Biochemist: How does the starting antibody Fv sit on its target, ATP synthase F1 subunit epsilon from Bacteroidales?

Target: MKKSELQLNIISAEKKLFSGAVASVVIPGISGRFGVYPDHAPLISPLTEGDITYLENGTEKSLEVHGGIAEVNNGVVTICVI

Starting design: VH: QVQLQESGPGLVKPSETLSLTCTVSGFSFILPIFHWVRQAPGKGLEWLGVIFGEKYAFYNTPFTSRLTISVDTSKNQFSLKLSSVTAADTAVYYCARTSYPFIEHWGQGTLVTVSS VL: EIVLTQSPDFQSVTPKEKVTITCRASQSVRSSLHWYQQKPDQSPKLLIKHASKLASGIPSRFSGSGSGTDFTLTINSLEAEDAATYYCQQSKNIIWTFGQGTKLEIK

Co-folded model of the target and the binder:
């Protein structure tokens, strides 16, 4: 059941901006935008400026960022943003 | 009011490790982000690296083998270690903390001289 | 690595002149380009953020323009205290870089 979702956490210096289950997230990596799905291999990726987009309960949501870092591990995606 | 103060020895011998500490006072954030920048006398600014919290450090390419940036949140301290120094590492070293893709508030800087 | 090349390296200027400094990036940084002023024996001071937005407390004679690879810092009607070295800085990715600097001196 939870294999079909990721736990997404988006954190700024001052507060947690999002925490919840999502079907996918697209991240503005330094080598281009990339998508993360539940079976994604572990990675750590720096971000460029751009939008994080994520699919929560069939609804696409978006957050503009000015850089940061993303960590993917075992279905958990943590994005530290600027 | 957030304040930044660099500290460390002003003189380091060649081949040794340069160690600096930046002490931060004031408001704490849930994810502190810290930069180190240096400036050799009469030269331009050189970005050294950044650390996000205690986990994610990234270094400018020439420094990846010699530079370590670390954080001790229990002491509100952030550190720089640069190994195998030469005279070329003589510079004013600045620390900064920022939530932005730019630096609004710089430390005062501390001069480190590498000499015998 | 994104290289930032400033022009000129040095300029001797007269008060009340309009001064233009350029910064060229080796690849597009969109609007993630910022400008700093540094006076002798002082820490750098932020002037312009995001290519064109004036930082808090900065006089309106300073302005920034450009996007992509070509950027300009303009000082309208130079004042004597504007004698300083100016740096551009990019933040497109996690590795930041600075331009080599442009030094302005009063004639």
């Amino acid at each position: 059941m939870k294999k079909s979702e990721l736990q997404l956490n988006i954190i700024s210096a001052e507060k947690k901006l999002f925490s919840g289950a999502v079907a996918s997230v697209v991240i503005p990596g330094i080598s281009g935008r990339f998508g993360v799905y539940p079976d994604h291999a572990p990675l750590i990726s720096p971000l460029t400026e751009g939008d994080i987009t994520y699919l929560e309960n069939g609804t696409e949501k978006s957050l503009e960022v000015h850089g940061g870092i993303a960590e993917v591990n075992n279905g958990v995606v943590t994005i530290c943003v600027i | 009011q957030v304040q930044l103060q660099e500290s460390g020895p002003g003189l380091v011998k060649p081949s040794e490790t340069l160690s600096l500490t930046c002490t931060v006072s004031g408001f704490s954030f849930i994810l502190p982000i810290f930069h180190w920048v240096r400036q050799a006398p009469g030269k331009g600014l050189e970005w050294l690296g950044v650390i996000f919290g205690e986990k994610y450090a990234f270094y400018n390419t020439p420094f990846t083998s010699r530079l370590t940036i670390s954080v001790d949140t229990s002491k509100n301290q952030f550190s720089l270690k640069l190994s195998s120094v030469t005279a070329a590492d003589t510079a004013v070293y600045y620390c900064a903390r920022t939530s932005y893709p730019f630096i609004e508030h710089w430390g005062q800087g501390t001069l480190v001289t590498v000499s015998s | 690595e994104i290289v930032l090349t400033q022009s000129p390296d040095f300029q001797s200027v007269t008060p009340k002149e309009k001064v233009t400094i350029t910064c060229r990036a080796s690849q597009s940084v969109r609007s993630s380009l910022h400008w700093y002023q540094q006076k002798p024996d002082q820490s750098p001071k932020l002037l312009i953020k995001h290519a064109s937005k004036l930082a808090s407390g900065i006089p309106s004679r300073f302005s920034g323009s450009g996007s992509g690879t070509d950027f300009t810092l303009t000082i309208n009607s130079l004042e004597a205290e504007d004698a300083a070295t100016y740096y551009c800085q990019q933040s497109k990715n996690i590795i930041w870089t600075f331009g080599q600097g442009t030094k302005l001196e009063i004639k």

Structural biologist: Every structure and outcome here is a computed prediction, with no laboratory measurement behind it. H: and L: mark the binder's heavy and light chains, each numbered sequentially; unprefixed residues are the target's.

H:Phe29, H:Ile30 and H:Leu31 hold the loop around Ala13 and Glu14. H:Phe52, H:Tyr56 and H:Phe58 cover a hydrophobic strand surface around Ile69, while the light chain reaches Pro46, Glu49 and His66.

Biochemist: Is the first round's edit, H:isoleucine 30 to valine, likely to gain or lose affinity?

Structural biologist: Likely neither. The shorter side chain loses Ile11 but keeps Glu14, Lys15 and the backbone hydrogen bond to Ala13, suggesting that the extra carbon is dispensable. The starting design remains the incumbent, the best so far, on which each round builds.

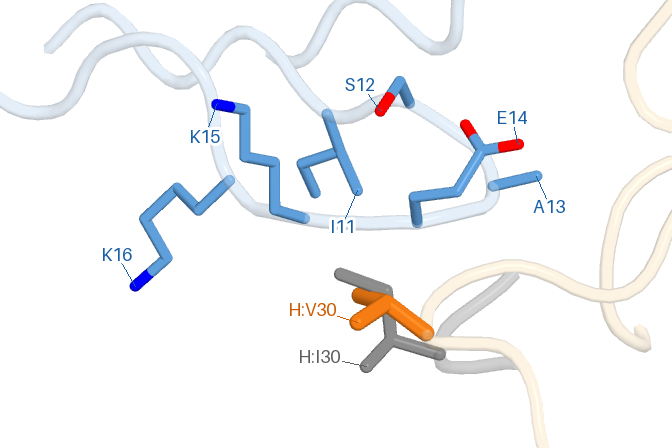
H:isoleucine 30 to valine is shown with the old side chain gray, the new one orange and target residues Ile11 to Lys16 blue. These views use one predicted model apiece and draw its polar contacts as dashes; some don't hold up in repeat predictions, and the text doesn't count them.

Biochemist: Is binding lower or higher after L:histidine 50 to serine?

Structural biologist: Essentially the same, as predicted. Histidine rests against His66, whereas serine finds no lasting partner, so that contact seems to contribute little. The incumbent stays.

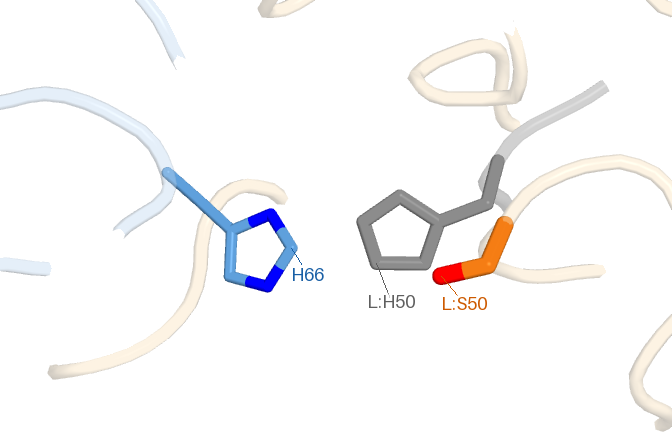
L:histidine 50 to serine is shown beside target His66.

Biochemist: Do H:phenylalanine 29 to tyrosine, H:isoleucine 30 to valine and H:serine 99 to threonine together strengthen, weaken or preserve binding?

Structural biologist: They strengthen it greatly, by this estimate, and all three enter the incumbent. H:Tyr29 keeps Ala13 and Glu14, H:Val30 again gives up Ile11, and H:Thr99, with its added methyl, settles against Ala13, which serine only grazed.

Elsewhere, H:Phe52 gains Cys80, L:Lys92 gains Glu49 and L:Asn93 gains Thr48. H:Phe58 loses Ile69, L:His50 loses His66 and L:Arg30 loses its salt bridge to Glu49. Valine alone is neutral, and no single edit can take the credit.

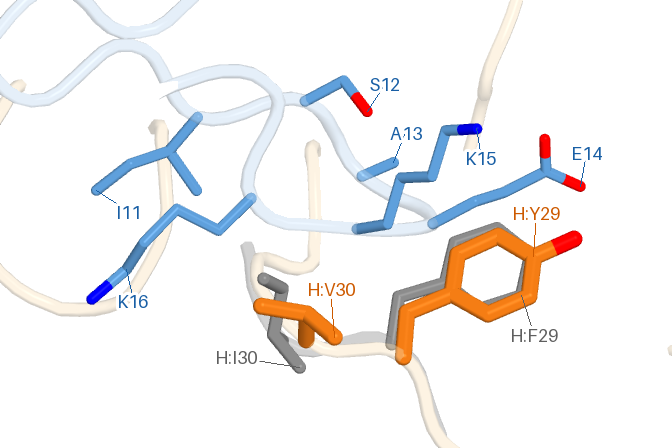
H:isoleucine 30 to valine and H:phenylalanine 29 to tyrosine are shown with target Ile11 to Lys16.

Biochemist: Is H:alanine 57 to proline likely to harm binding?

Structural biologist: No, it is likely beneficial, and it is kept. Both residues only brush Ile69, and the salt bridge from H:Lys55 to Glu71 disappears, so the contacts don't explain the gain. Proline may stiffen CDR-H2 in a useful shape.

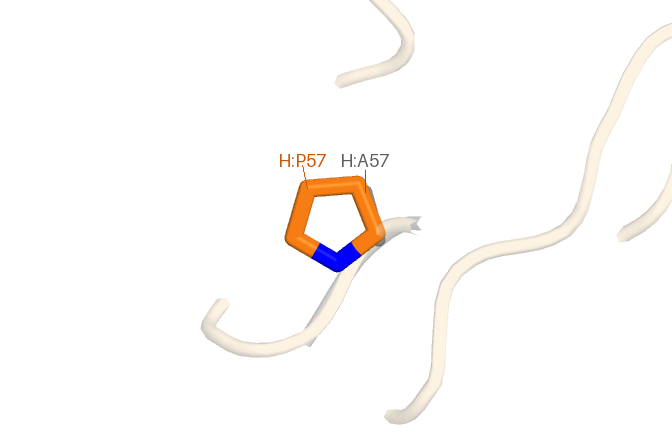
H:alanine 57 to proline is shown with no target residue close enough to draw.

Biochemist: After H:phenylalanine 58 to leucine, does the binder attach better?

Structural biologist: Yes, it is predicted to, and leucine joins the incumbent. This CDR-H2 position keeps Pro46 and regains Ile69, while L:Ile94 picks up Ile82. A smaller, branched side chain may fit this hydrophobic patch better than a flat ring.

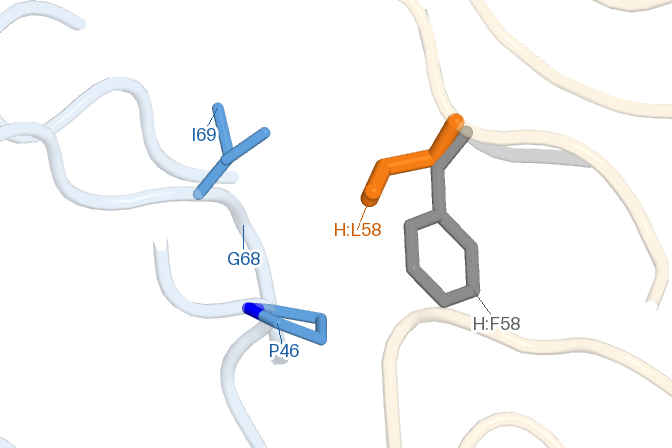
H:phenylalanine 58 to leucine is shown with target Pro46, Gly68 and Ile69.

Biochemist: Is H:isoleucine 33 to lysine likely to gain or lose affinity?

Structural biologist: Likely to lose a great deal, so it is dropped. The CDR-H1 isoleucine lies against Ala13, but the lysine variant cannot be placed reliably on the target. Burying a long, charged side chain there is a plausible cause.

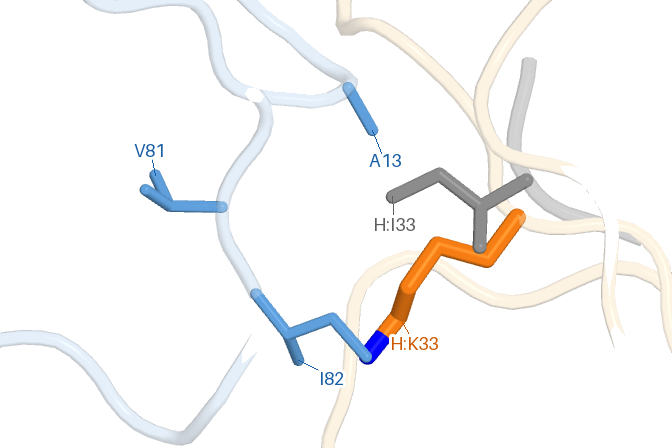
H:isoleucine 33 to lysine is laid onto the earlier design's pose, near target Ala13, Val81 and Ile82.

Biochemist: Is binding lower or higher after H:threonine 99 to histidine?

Structural biologist: Neither, by prediction. Histidine keeps Ala13 and also reaches Glu14. This CDR-H3 position apparently has room for a ring without profiting from it, and threonine stays.

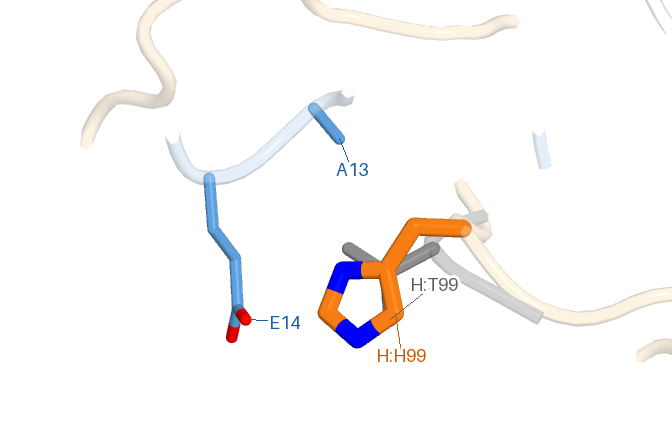
H:threonine 99 to histidine is shown with target Ala13 and Glu14.

Biochemist: What is your estimate for H:valine 30 to leucine, H:tyrosine 56 to isoleucine and H:threonine 99 to isoleucine together?

Structural biologist: They weaken predicted binding, and none is kept. H:Leu30 retains valine's contacts, and H:Ile99 adds Glu14 to Ala13. H:Tyr56 spans Ile69, Glu71, Thr78 and Cys80 and hydrogen-bonds to Glu71, whereas isoleucine meets only Ile44. Losing that ring and hydroxyl is the likeliest cause, though the edit is not isolated.

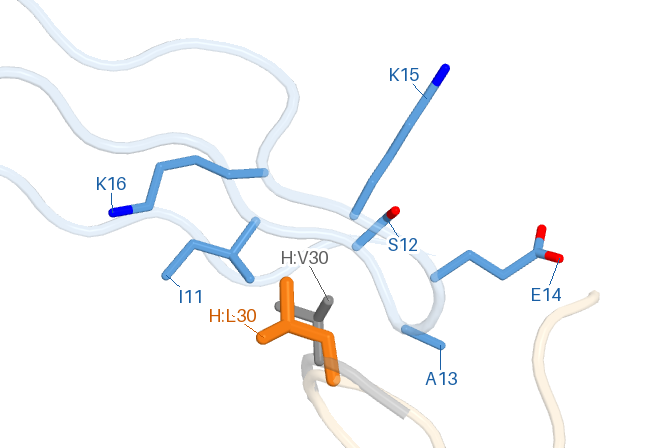
H:valine 30 to leucine is shown with target Ile11 to Lys16.

Biochemist: Is L:lysine 92 to serine likely to be harmful?

Structural biologist: No, likely neutral. This CDR-L3 residue loses a hydrogen bond to Thr48 and its packing against Glu49, but the backbone-to-backbone bond with Glu49 survives and may be what matters. Lysine stays.

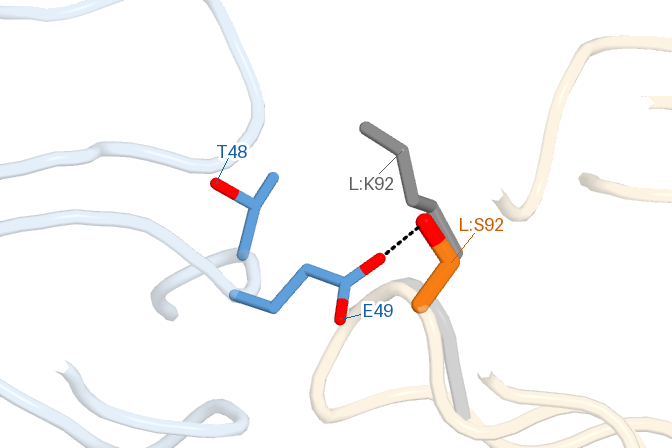
L:lysine 92 to serine is shown with target Thr48 and Glu49.

Biochemist: Does the binder attach better after L:isoleucine 94 to aspartate?

Structural biologist: No, it is predicted to attach less well, so the incumbent stands. Aspartate keeps Pro46, Gly68 and the backbone bond with Leu47, and adds hydrogen bonds to the backbones of Leu47 and Gly68. However, it loses Ile82, and heavy-chain contacts with Ala13, Thr78 and Ile69 go too. The new bonds probably don't repay stripping water from a charge on this hydrophobic surface.

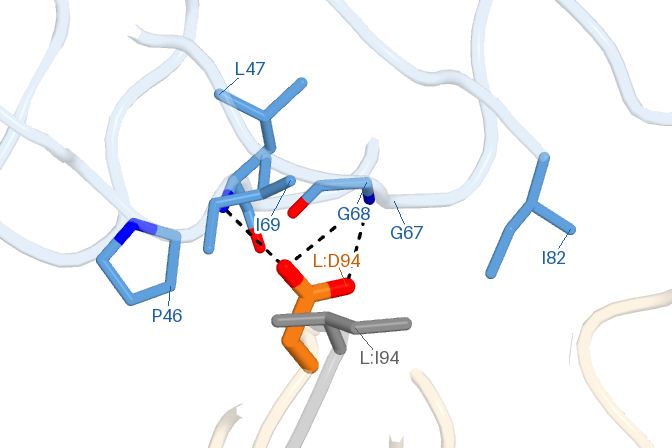
L:isoleucine 94 to aspartate is shown with target Pro46, Leu47, Gly67 to Ile69, and Ile82.

Biochemist: Would H:phenylalanine 34 to leucine, H:leucine 58 to phenylalanine and H:threonine 99 to serine together gain or lose affinity?

Structural biologist: They are likely to lose heavily, and all are dropped. Neither H:Phe34 nor H:Leu34 has a steady target partner, so any effect there is presumably indirect. H:Phe58 keeps Pro46 and Ile69, while H:Ser99 trades Ala13 packing for a hydrogen bond to Glu14. H:Lys55 regains its salt bridge, but L:Ile94 loses Gly68 and Ile82. Undoing the favorable H:Leu58 probably contributes, though its share is unknown.

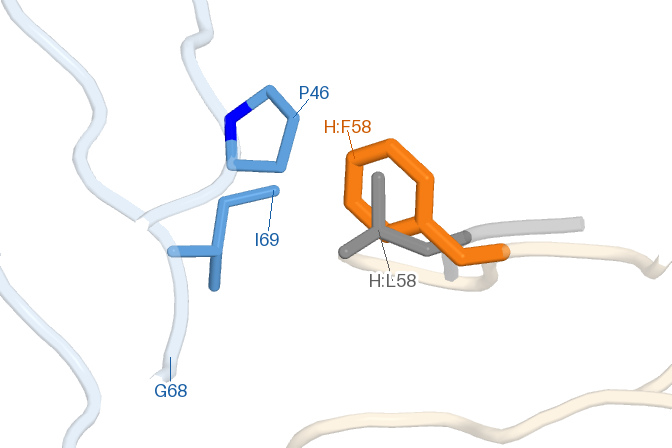
H:leucine 58 to phenylalanine is shown with target Pro46, Gly68 and Ile69.

Biochemist: Is binding lower or higher after L:isoleucine 94 to leucine?

Structural biologist: Lower, as modelled, so isoleucine stays. Leucine keeps only Gly68, losing Pro46, Ile82 and the backbone bond with Leu47. H:Leu58 also slips off Ile69, and L:Asn93 off Thr48. Taken with aspartate, this suggests that the site needs isoleucine's shape, branched near the backbone, as well as its hydrophobicity.

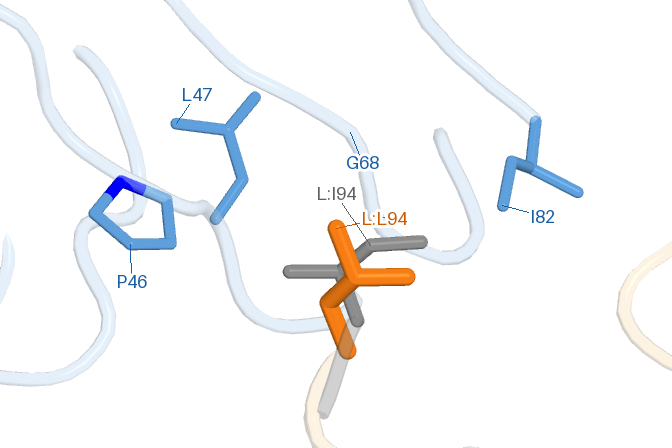
L:isoleucine 94 to leucine is shown with target Pro46, Leu47, Gly68 and Ile82.

Biochemist: Do H:leucine 31 to threonine, H:threonine 99 to valine and L:lysine 92 to arginine strengthen, weaken or preserve binding?

Structural biologist: They weaken it, by this estimate, and are discarded. H:Thr31 keeps the backbone bond to Ala13 but loses Ile11, Ser12 and Cys80. H:Val99 shifts from Ala13 to Glu14, and L:Arg92 adds a salt bridge and a hydrogen bond with Glu49. Leucine's lost packing may outweigh those polar gains, but the effects can't be separated.

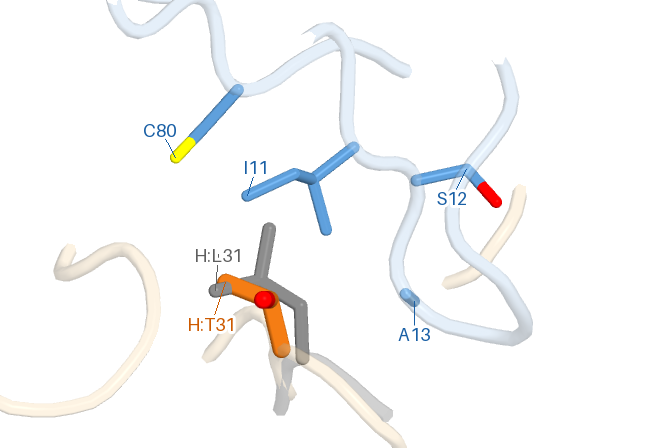
H:leucine 31 to threonine is shown with target Ile11, Ser12, Ala13 and Cys80.

Biochemist: Is L:lysine 92 to tyrosine likely to harm binding?

Structural biologist: No, likely neutral, leaving the incumbent unchanged. Tyrosine lies against Thr48 and Glu49 and keeps the backbone bond with Glu49, though not the bond to Thr48. L:Arg30 regains its salt bridge while L:Asn93 loses target Ile30 and Thr48, perhaps an even trade.

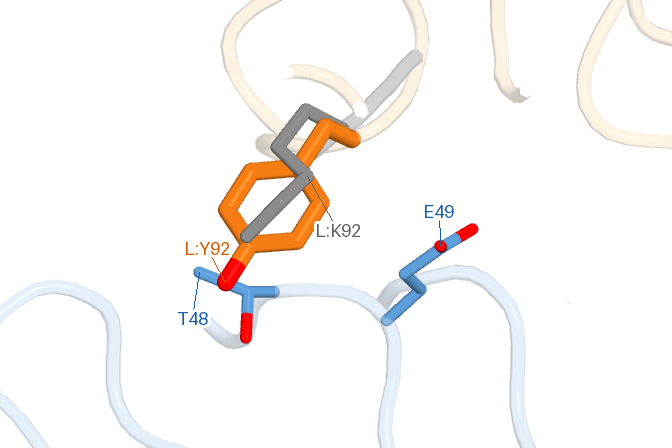
L:lysine 92 to tyrosine is shown with target Thr48 and Glu49.

Biochemist: Does the binder attach better after L:lysine 92 to leucine?

Structural biologist: No, it is expected to attach about as before, so lysine remains. Leucine reproduces the hydrogen bonds to Thr48 and Glu49 through its backbone and still touches Glu49. A positive charge seems unnecessary, despite the neighboring glutamate.

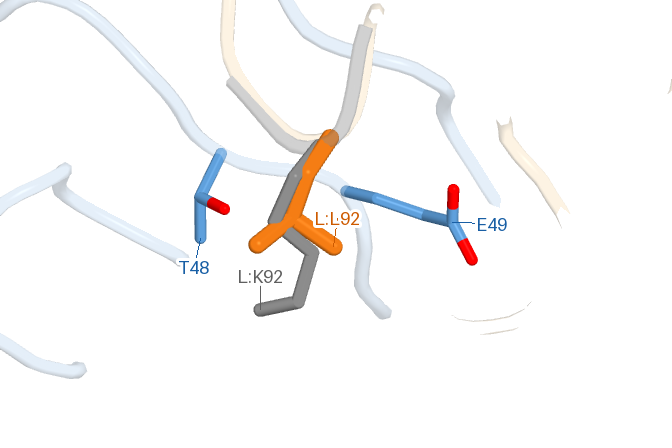
L:lysine 92 to leucine is shown with target Thr48 and Glu49.

Biochemist: Is a variant with H:valine 30 to alanine, H:leucine 58 to glycine and L:arginine 30 to serine likely to gain or lose affinity?

Structural biologist: Likely to lose a lot, and it is set aside. In the incumbent, H:Val30 meets Glu14 and Lys15, H:Leu58 covers Pro46 and Ile69, and L:Arg30 only skims Glu49. The variant has no dependable bound structure, so its contacts are unknown. Trimming hydrophobic side chains at two separate patches may remove too much support.

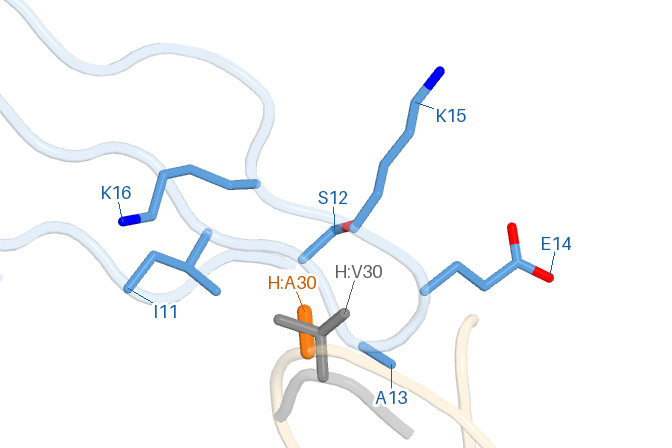
H:valine 30 to alanine is shown with target Ile11 to Lys16.

Biochemist: Is binding lower or higher after H:leucine 31 to valine, H:threonine 99 to aspartate and L:asparagine 93 to glycine?

Structural biologist: Much lower, by prediction, so none carries forward. H:Val31 keeps Ile11 and Cys80 but loses Ser12, and L:Gly93 gives up target Ile30 and Thr48. H:Asp99 hydrogen-bonds to Ala13's backbone but puts a negative charge near Glu14. Although H:Arg97 gains a salt bridge to Glu14, H:Tyr29 comes off that loop. Repulsion and lost packing could both contribute.

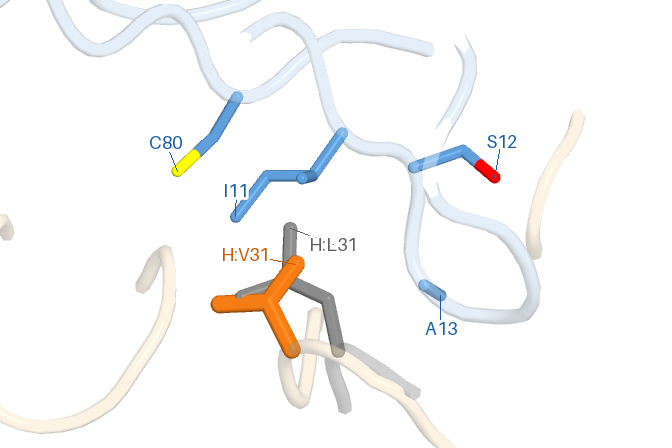
H:leucine 31 to valine is shown with target Ile11, Ser12, Ala13 and Cys80.

Biochemist: Which design comes out best overall?

Structural biologist: The incumbent from round five, carrying H:Tyr29, H:Val30, H:Pro57, H:Leu58 and H:Thr99. It is predicted to bind far better than the start, with a confidently modelled interface.

Final design: VH: QVQLQESGPGLVKPSETLSLTCTVSGFSYVLPIFHWVRQAPGKGLEWLGVIFGEKYPLYNTPFTSRLTISVDTSKNQFSLKLSSVTAADTAVYYCARTTYPFIEHWGQGTLVTVSS VL: EIVLTQSPDFQSVTPKEKVTITCRASQSVRSSLHWYQQKPDQSPKLLIKHASKLASGIPSRFSGSGSGTDFTLTINSLEAEDAATYYCQQSKNIIWTFGQGTKLEIK

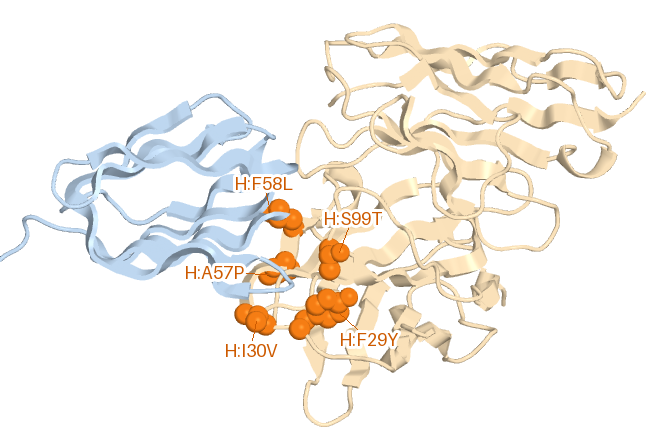
The final complex is shown with the target pale blue, the binder pale orange and side chains that differ from the start as orange spheres.

Biochemist: What does this target want from a binder?

Structural biologist: The predictions favor well-fitted hydrophobic packing around backbone hydrogen bonds. At the Ala13 loop, that means backbone bonds from H:Val30 and H:Leu31, with leucine reaching Ile11 and Cys80, and a nonpolar H:Ile33. Alongside them sit H:Tyr29 and H:Thr99, for which histidine serves equally well.

Across Pro46, Ile69, Cys80 and Ile82, they favor H:Leu58 and L:Ile94, with H:Pro57 perhaps shaping CDR-H2. H:Phe52, H:Tyr56 and H:Pro101 also carry this surface, though none is tested alone. At Glu49, the backbone bond from L:Lys92 persists with varied side chains.

The predictions disfavor lysine in place of H:Ile33, aspartate or even leucine in place of L:Ile94, and combinations that shrink H:Leu31, H:Tyr56 or H:Leu58. An acid near Glu14 is also suspect, and extra salt bridges or hydrogen bonds do not appear to make up for lost packing.